A binder for this site on the SnoaL-like domain-containing protein from the Bacteroidota/Chlorobiota group has to deal with mixed chemistry. Aromatic and aliphatic side chains lie among charged ones across helices, strands and loops, so covering the greasy parts also means taking water away from their polar neighbours. The binder here is a nanobody (VHH). All structures and effects on binding described below are computed, not measured.

The target sequence is: MSAFSLAEQAASQQLAAYNERDIEAFLLCYVDDIELCDLISGEVFCKGIFEMRAIYGAMFNRCPDLHCKLVKRIICGNIAIDEEHVSGQVPGKITHATAIYEVNDAGLIKKAWFVRGT

The starting nanobody is: QVQLVETGGGLVQAGGSLRLSCAASGNISEFDLLGWYRQAPGKQRELVAAITSGGTTIYADSVQGRFTISRDNAKNAVYLQMNSLTPEDTAVYFCNAYNLRYLYDPGESQYWGQGTQVTVSS

Predicted complex (target, then binder):
């Protein structure tokens, strides 16, 4: 498998788990020492699987209609960049965001950055 | 805007107990996740315990069985009972409230207290 295939697979697998609100399948897509960052500020807002489980587990439980629609995907070596429309998180709102996933040789996401459109 | 104020920190001998309290100026039932973080000197801030609006709790391995997070919506407060303390628990402890509606909106999603010092002497 090329790095292309691993990055696309990782992004697709975590998206499928997200849309099923399956916290265990979702977390299996990430390394234990994962960092989730805001792209613009550079702030790491989630560090490690334990914190990620707390945050996303709570969101999946609270938002039964949560759905992330993939608009476009760019694969750049070991990086996947997803343009997304997220519904069901904020009532009556669609969040337009971009997620950037860096994937390791084992096919796991090792770091991610997020930026939101207004 | 929600303000969070921690109390209950202090100096305690190893094996002792402390109870931290976090008073909120707003209604804590509006937050999806309430938690306690800590930061030891020279280390990064880490999640210690969290509790959802539905009452589900999660604990870091290092504190499991010794610490208990709880909430009292009527008093607008979150608590951390810390038992069997060791010097490795020495840190500034921060209360955190998370509105997961705005997870990717940092200025709208999280609120932090100023922290309270816990020092465990050997």
């Amino acid at each position: 498998m090329s790095a292309f295939s691993l990055a696309e697979q990782a992004a697709s697998q975590q998206l499928a788990a997200y849309n099923e609100r399956d916290i265990e399948a979702f977390l299996l897509c990430y390394v234990d020492d994962i960092e989730l960052c805001d792209l613009i500020s550079g702030e790491v807002f989630c560090k490690g699987i334990f914190e990620m489980r707390a945050i996303y587990g709570a969101m999946f439980n609270r938002c039964p209609d949560l759905h992330c629609k993939l608009v476009k995907r760019i694969i750049c070596g070991n990086i996947a960049i997803d343009e997304e429309h997220v519904s069901g998180q904020v009532p009556g709102k669609i969040t337009h965001a971009t997620a950037i996933y860096e994937v390791n040789d084992a096919g796991l996401i090792k770091k991610a950055w997020f930026v939101r459109g207004t | 805007q929600v303000q969070l104020v921690e109390t209950g920190g202090g100096l305690v001998q190893a094996g002792g107990s402390l109870r931290l309290s976090c008073a909120a100026s707003g209604n804590i039932s509006e937050f999806d996740l309430l938690g306690w973080y800590r930061q030891a000197p020279g280390k990064q801030r880490e999640l210690v315990a969290a509790i959802t609006s539905g009452g589900t709790t999660i604990y870091a391995d290092s504190v499991q069985g010794r610490f208990t997070i709880s909430r009292d919506n009527a008093k607008n407060a979150v608590y951390l009972q810390m038992n069997s303390l060791t010097p490795e628990d020495t840190a500034v402890y921060f209360c955190n409230a998370y509105n997961l509606r705005y997870l990717y909106d940092p200025g709208e999603s999280q609120y932090w207290g100023q922290g309270t010092q816990v020092t465990v002497s050997s």

Residues are numbered sequentially along each chain, not by an antibody scheme. In the starting model, the nanobody's framework and CDR2 meet the target helix around Phe50 and Glu51, CDR1 lies against target Ala54, Ile55 and Arg62, and CDR3 stretches from the helix to the strand carrying target Phe114 and Arg116. Each variant is made from the running best, initially this design, and compared with it.

The first variant combines Leu33Phe in CDR1 with Ile58Val in CDR2, and it ranks lower. Phe33 rests on target Ala54 and Ile55, as the leucine does, while the shorter Val58 keeps target Phe50 but no longer reaches Arg53. Binder Leu100 also loses its backbone hydrogen bond to target Gln89. Extra bulk at one position or lost reach at the other could be responsible, and neither mutation is kept.

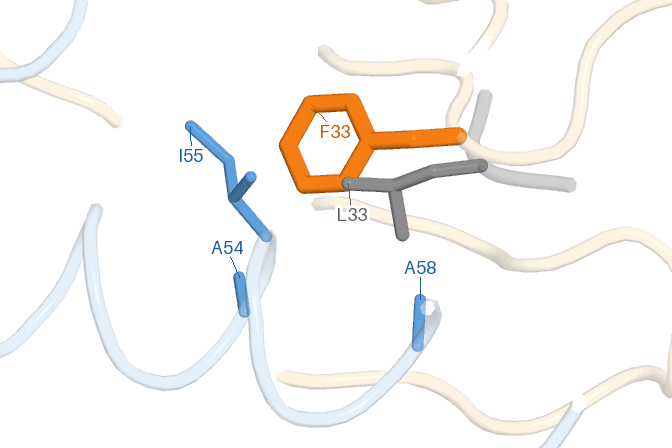
Leu33Phe beside target Ala54, Ile55 and Ala58, with the old side chain in gray, the new one in orange and target residues in blue. Here and below, any dashes link polar atoms that lie close in one sampled model; the discussion ignores those that don't recur across predictions.

Asp105Leu, in CDR3, ranks higher and becomes the running best. The aspartate forms a salt bridge with target Arg116, which leucine gives up while still lying against that residue. Elsewhere, binder Thr52 gains contact with target Ala58. Arginine has a hydrocarbon stem as well as a charged tip, and nonpolar packing here may be worth more than an ion pair whose partners must first shed water.

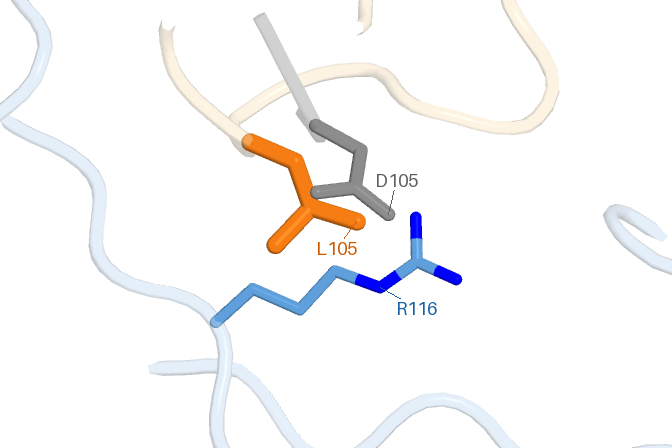
Asp105Leu next to target Arg116.

With Thr52Lys in CDR2 and Tyr104Ile in CDR3, the design ranks far lower. Lys52 keeps the threonine's contact with target Ala58. Tyr104 sits against target Phe45 and Phe114 and hydrogen bonds to Tyr56, whereas isoleucine leaves these for target Thr95 and Arg116. A new hydrogen bond from binder Tyr98 to the backbone of target Phe45 does not compensate. Leaving the aromatic cluster is a plausible cause, though the lysine may share the blame.

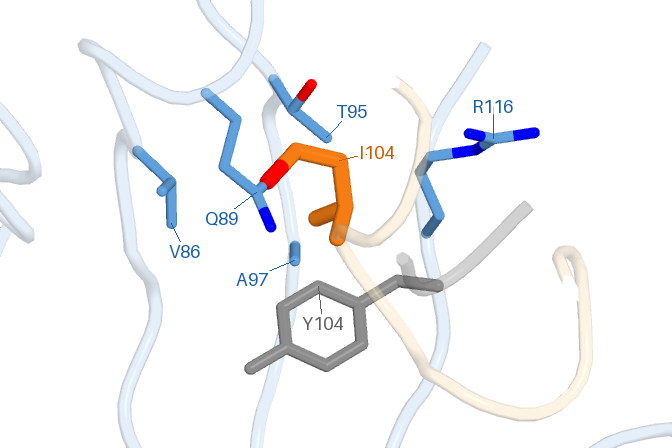
Tyr104Ile with target Val86, Gln89, Thr95, Ala97 and Arg116, the old binder superimposed on the new pose.

Pro106Leu ranks lower. This CDR3 proline rests against target Asp38, and the leucine finds no consistent partner. Since proline also restricts the backbone, the cost may come from a looser loop as well as from the missing contact.

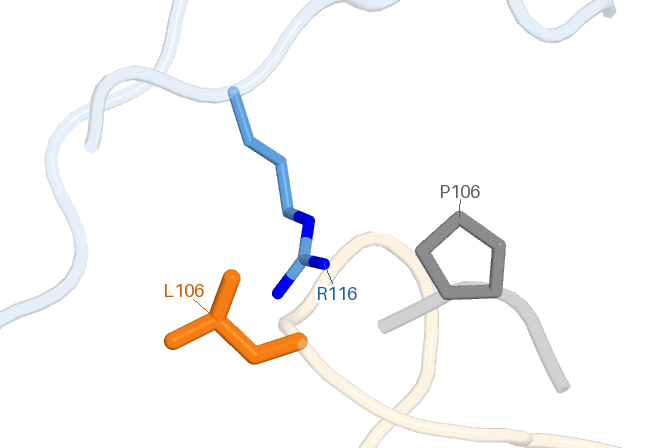
Pro106Leu near target Arg116, with the old binder overlaid on the new pose.

Back in CDR1, Leu33Lys ranks far lower. Leucine covers target Ala54 and Ile55, but with lysine the complex cannot be modelled reliably, so there are no new contacts to interpret. A reasonable guess is that this nonpolar stretch of helix is a poor place to bury a charge.

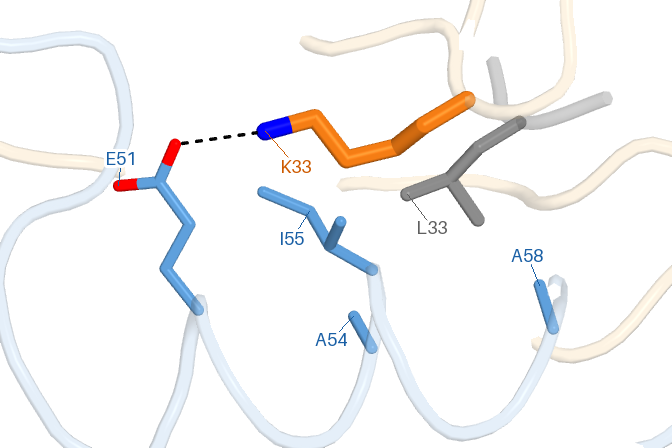
Leu33Lys with target Glu51, Ala54, Ile55 and Ala58.

The CDR3 pair Tyr104His and Gln110Leu ranks lower. Histidine stays against target Phe45 and Phe114 but lacks the hydrogen bond to Tyr56. Leu110 settles onto target Phe45, where the glutamine only grazes Glu43 and Phe45. Binder Tyr98 gains a hydrogen bond to the backbone of that phenylalanine, and binder Thr52 loses target Ala58. This hints that a ring alone is not enough at position 104, although the two mutations cannot be separated.

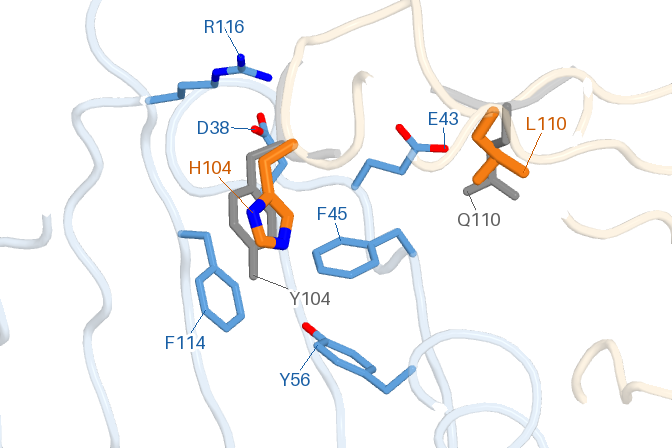
Tyr104His and Gln110Leu among target Asp38, Glu43, Phe45, Tyr56, Phe114 and Arg116.

A variant carrying only Tyr104Asp ranks lower. The aspartate forms a salt bridge with target Lys93 in place of the tyrosine's contacts with Phe45, Phe114 and Tyr56, and the backbone hydrogen bond between binder Leu100 and target Gln89 disappears. Here the effect belongs to position 104 alone, and it suggests that an ion pair is a poor exchange for aromatic packing combined with a hydrogen bond.

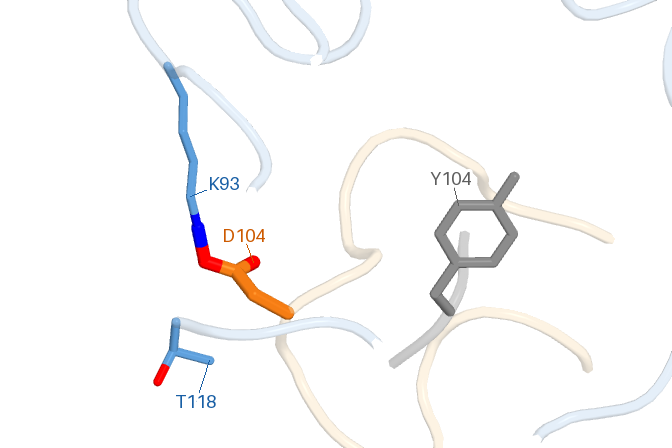
Tyr104Asp with target Lys93 and Thr118, the old binder placed onto the new pose.

Making Tyr98Gly and Arg101Lys together in CDR3 gives a variant that ranks far lower. Glycine has no side chain to replace the ring lying on target Ile55. Lys101 keeps target Val90 but loses the arginine's contact with Arg62 and its backbone hydrogen bond to Arg116. In the framework, binder Gln44 loses its hydrogen bond to target Lys47. A gap and a more flexible backbone at position 98 could explain much of this, but the lysine may contribute too.

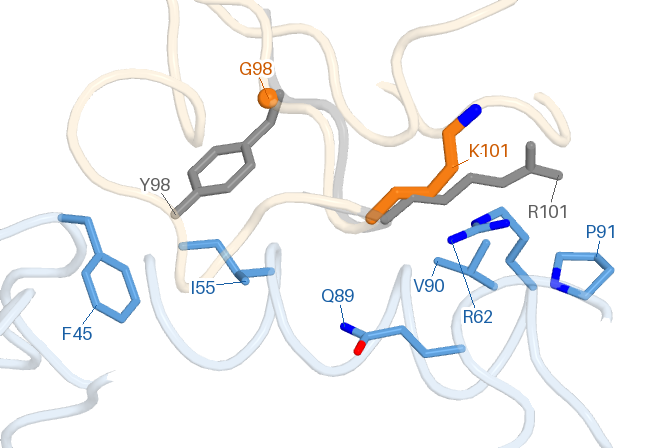
Arg101Lys and Tyr98Gly with target Phe45, Ile55, Arg62, Gln89, Val90 and Pro91.

Ile58Leu in CDR2 with Tyr98Phe in CDR3 ranks far higher, and both join Leu105 in the running best. In the parent design, Ile58 contacts only target Phe50, whereas Leu58 also reaches Arg53. Phe98 lies on target Ile55 just as tyrosine does. Leucine branches one carbon farther from the backbone than isoleucine, which may fit this end of the helix better. Still, the visible change is modest for so large a gain, and this variant alone cannot assign the credit.

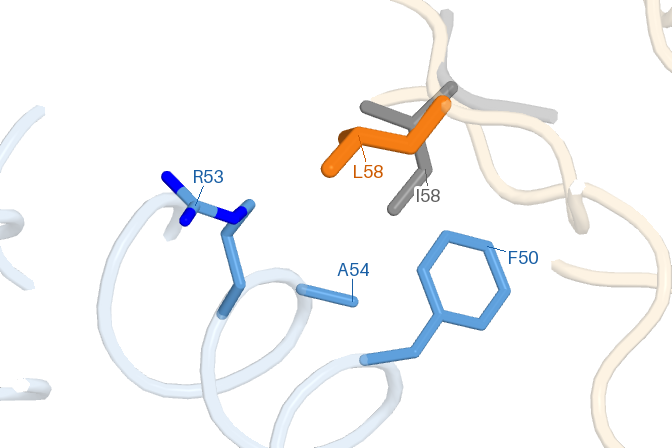
Ile58Leu beside target Phe50, Arg53 and Ala54.

The CDR3 charge reversal Arg101Glu ranks higher and is carried forward. Binder Arg101 holds a positive charge close to target Arg62, and glutamate turns that encounter into a salt bridge. The backbone hydrogen bond to target Arg116 survives, while contact with Val90 is lost. Replacing repulsion with attraction is the likely source of the predicted benefit.

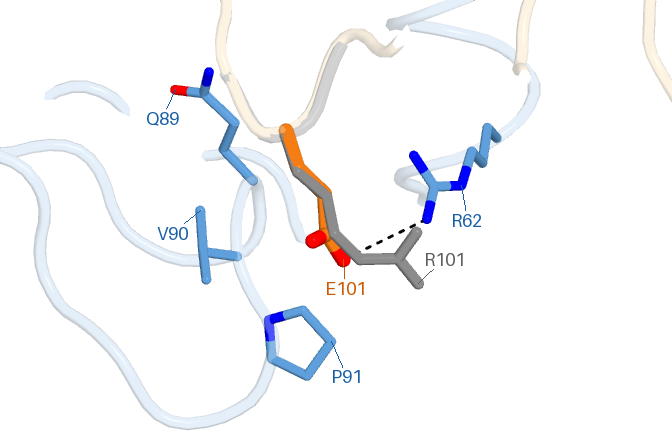
Arg101Glu with target Arg62, Gln89, Val90 and Pro91.

On this new background, Tyr104Arg ranks far lower. Arginine keeps target Phe114 and forms a salt bridge with Glu84, but gives up the tyrosine's packing against Phe45 and Arg116 and its hydrogen bond to Tyr56. Binder Leu103 picks up target Phe45 and Ile55 without rescuing the design. As with aspartate, a new ion pair seems unable to replace the fit of tyrosine among the target's rings.

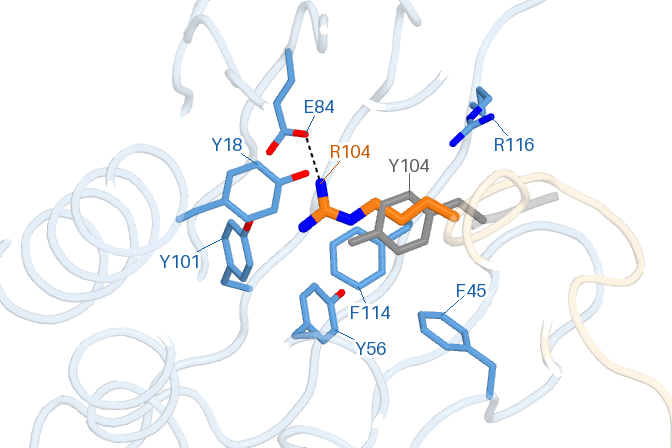
Tyr104Arg among target residues including Phe45, Tyr56, Glu84, Phe114 and Arg116.

Tyr59Asn in CDR2 leaves the ranking essentially unchanged and is not adopted. Either side chain only brushes target Phe50, although neighbouring binder Leu58 gains contact with target Ala54. Position 59 appears too peripheral for this swap to matter.

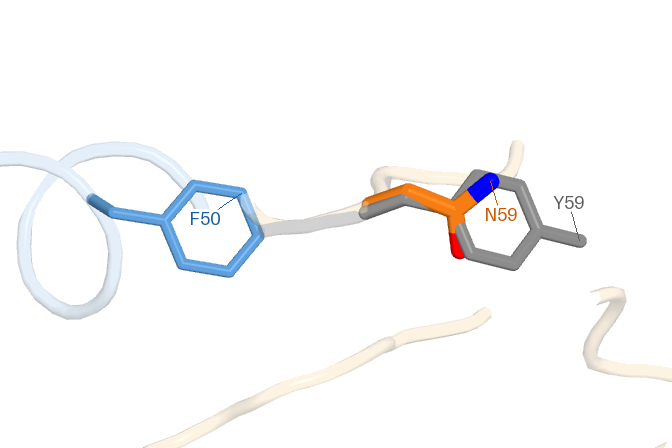
Tyr59Asn near target Phe50.

Shortening a CDR1 side chain with Leu33Val gives a variant that ranks about level with the running best, so leucine stays. Valine holds on to target Ala54 but not Ile55, and binder Leu58 adds its own contact with Ala54. Set beside the lysine result, this suggests that nonpolar character matters more here than the full reach of leucine.

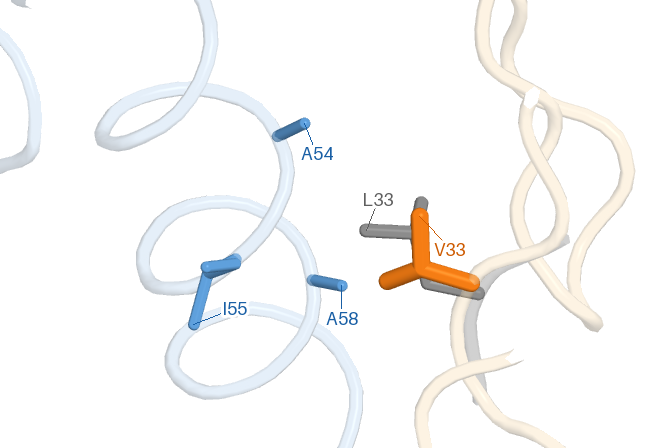
Leu33Val beside target Ala54, Ile55 and Ala58.

One residue earlier, Asp32Ile ranks lower. Isoleucine touches target Ala58 and Arg62 but cannot reproduce the aspartate's salt bridge to Arg62. CDR3 contacts shift as well. Binder Leu100 loses target Ala58 and trades its backbone hydrogen bond to Gln89 for simple packing, binder Leu103 loses target Tyr56, and binder Glu101 gains target Val90 and a salt bridge to Lys93. Unlike the aspartate at position 105, this one seems to earn its place, perhaps partly by keeping the nearby loop in register.

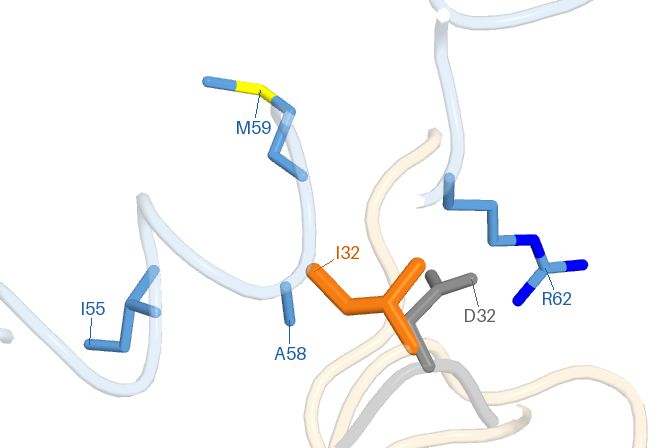
Asp32Ile with target Ile55, Ala58, Met59 and Arg62.

When Tyr59Leu in CDR2 is combined with Leu103Pro in CDR3, the design ranks far lower. Position 59 still only skims target Phe50, and binder Leu58 gains target Ala54. Leu103 lies against target Tyr56 and Met59 and makes a backbone hydrogen bond to Arg116, whereas proline makes only glancing contact with Gln89 and Arg116. Its neighbours suffer too: Glu101 loses its backbone hydrogen bond to target Arg116, Leu105 its packing on that arginine, and Tyr104 its contact with target Phe114. Proline has a constrained backbone and no amide hydrogen, so a distorted CDR3 is the likeliest explanation, though it is not tested alone.

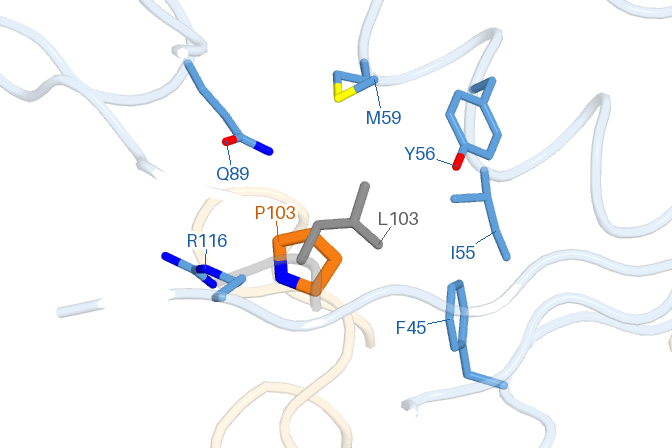
Leu103Pro among target Phe45, Ile55, Tyr56, Met59, Gln89 and Arg116.

Leu105Asp, which restores the starting residue, ranks far lower. The salt bridge to target Arg116 returns, but binder Leu103 loses its backbone hydrogen bond to that arginine and binder Tyr104 no longer rests on it. New contacts from binder Glu101 to target Val90, and from Leu103 to target Phe45 and Ile55, do not offset this. Leucine is thus preferred in both directions and on different backgrounds. Here, aspartate may hold Arg116 in a position less useful to the rest of the loop.

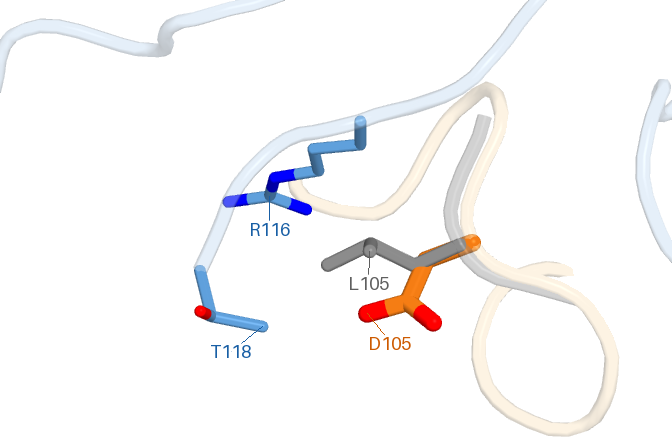
Leu105Asp beside target Arg116 and Thr118.

A variant with Asp32Phe in CDR1 and Gln110Met in CDR3 ranks far lower. Phe32 has no stable target contact, so the aspartate's salt bridge to target Arg62 is gone. Binder Glu30 and Phe31 now meet that arginine instead, with Glu30 forming a salt bridge, while Met110 makes firmer contact with target Phe45 than glutamine does. Together with Asp32Ile, this suggests that an acid is best placed at position 32 itself, although a cost from methionine cannot be excluded.

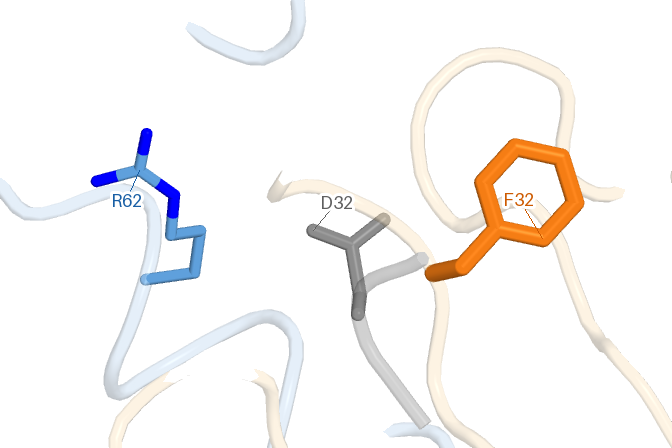
Asp32Phe near target Arg62.

Returning the hydroxyl with Phe98Tyr makes no appreciable difference to the ranking, and Phe98 is retained. Both rings cover target Ile55, and in the tyrosine variant binder Tyr37 gains a hydrogen bond to target Glu51. Because this reverses half of the earlier Ile58Leu and Tyr98Phe pair at little cost, Leu58 probably supplies most of that pair's gain.

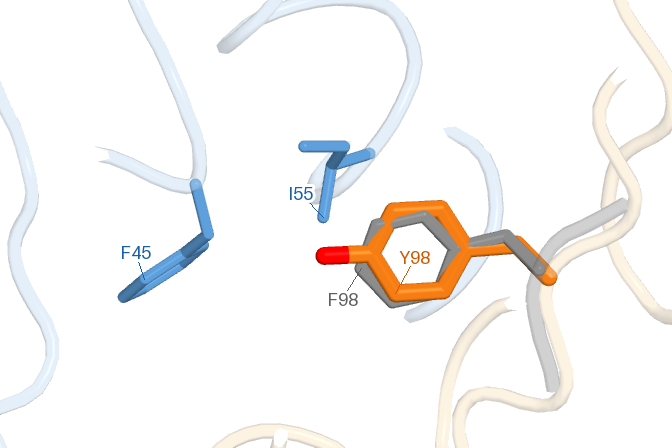
Phe98Tyr with target Phe45 and Ile55.

Tyr102Ser in CDR3 ranks about the same as the running best and is not kept. Tyrosine and serine both make only marginal contact with target Arg116. Even in the middle of a heavily engaged loop, a large side chain can apparently contribute little.

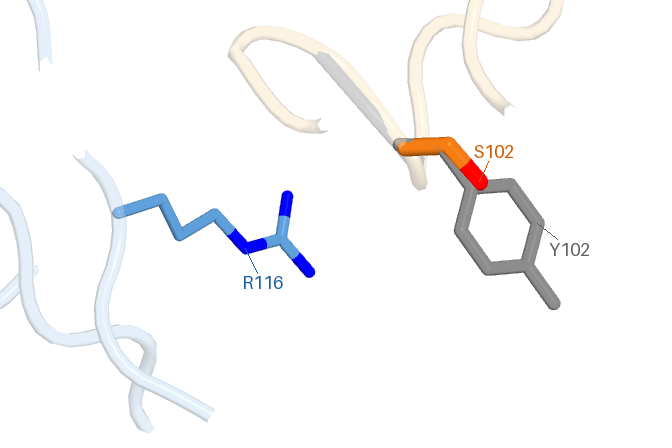
Tyr102Ser near target Arg116.

The best design overall carries Ile58Leu, Tyr98Phe, Arg101Glu and Asp105Leu. It ranks far higher than the starting nanobody, and its interface is predicted with confidence.

Its sequence is: QVQLVETGGGLVQAGGSLRLSCAASGNISEFDLLGWYRQAPGKQRELVAAITSGGTTLYADSVQGRFTISRDNAKNAVYLQMNSLTPEDTAVYFCNAFNLEYLYLPGESQYWGQGTQVTVSS

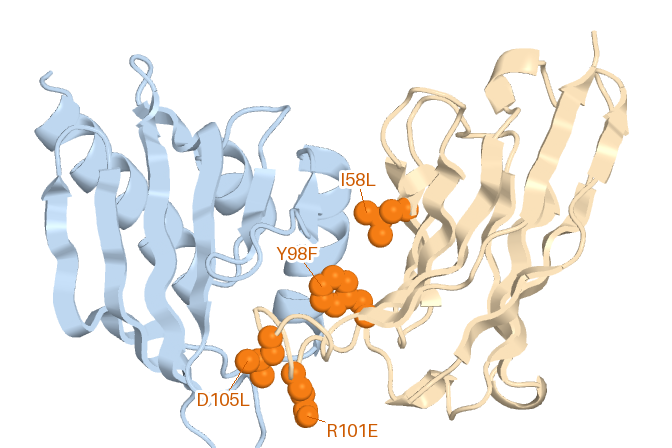
The whole final complex, with the target in pale blue, the binder in pale orange and the side chains that differ from the start as orange spheres.

For this target, the predictions favor nonpolar cover along the helix. That means leucine at binder position 58 against target Phe50 and Arg53, leucine or valine at 33 by target Ala54, and phenylalanine or tyrosine at 98 over target Ile55. Binder Leu100 and Leu103 extend the cover to target Met59 and add backbone hydrogen bonds to Gln89 and Arg116, respectively. At binder position 104, tyrosine is favored over every alternative tried, probably because it both packs among target Phe45 and Phe114 and hydrogen bonds to Tyr56.

The predictions also favor different partners for different target arginines: acidic residues at binder positions 32 and 101 for Arg62, but leucine at 105 for Arg116. Binder positions 59 and 102 appear to tolerate smaller polar residues. The changes to avoid are lysine at 33, a charged residue at 104, aspartate at 105, a hydrophobic replacement for Asp32 and leucine in place of Pro106. Glycine at 98 and proline at 103 also look risky, though each is seen only alongside another mutation. In these models, a new salt bridge is worth having when it preserves the loop's aromatic packing and backbone hydrogen bonds.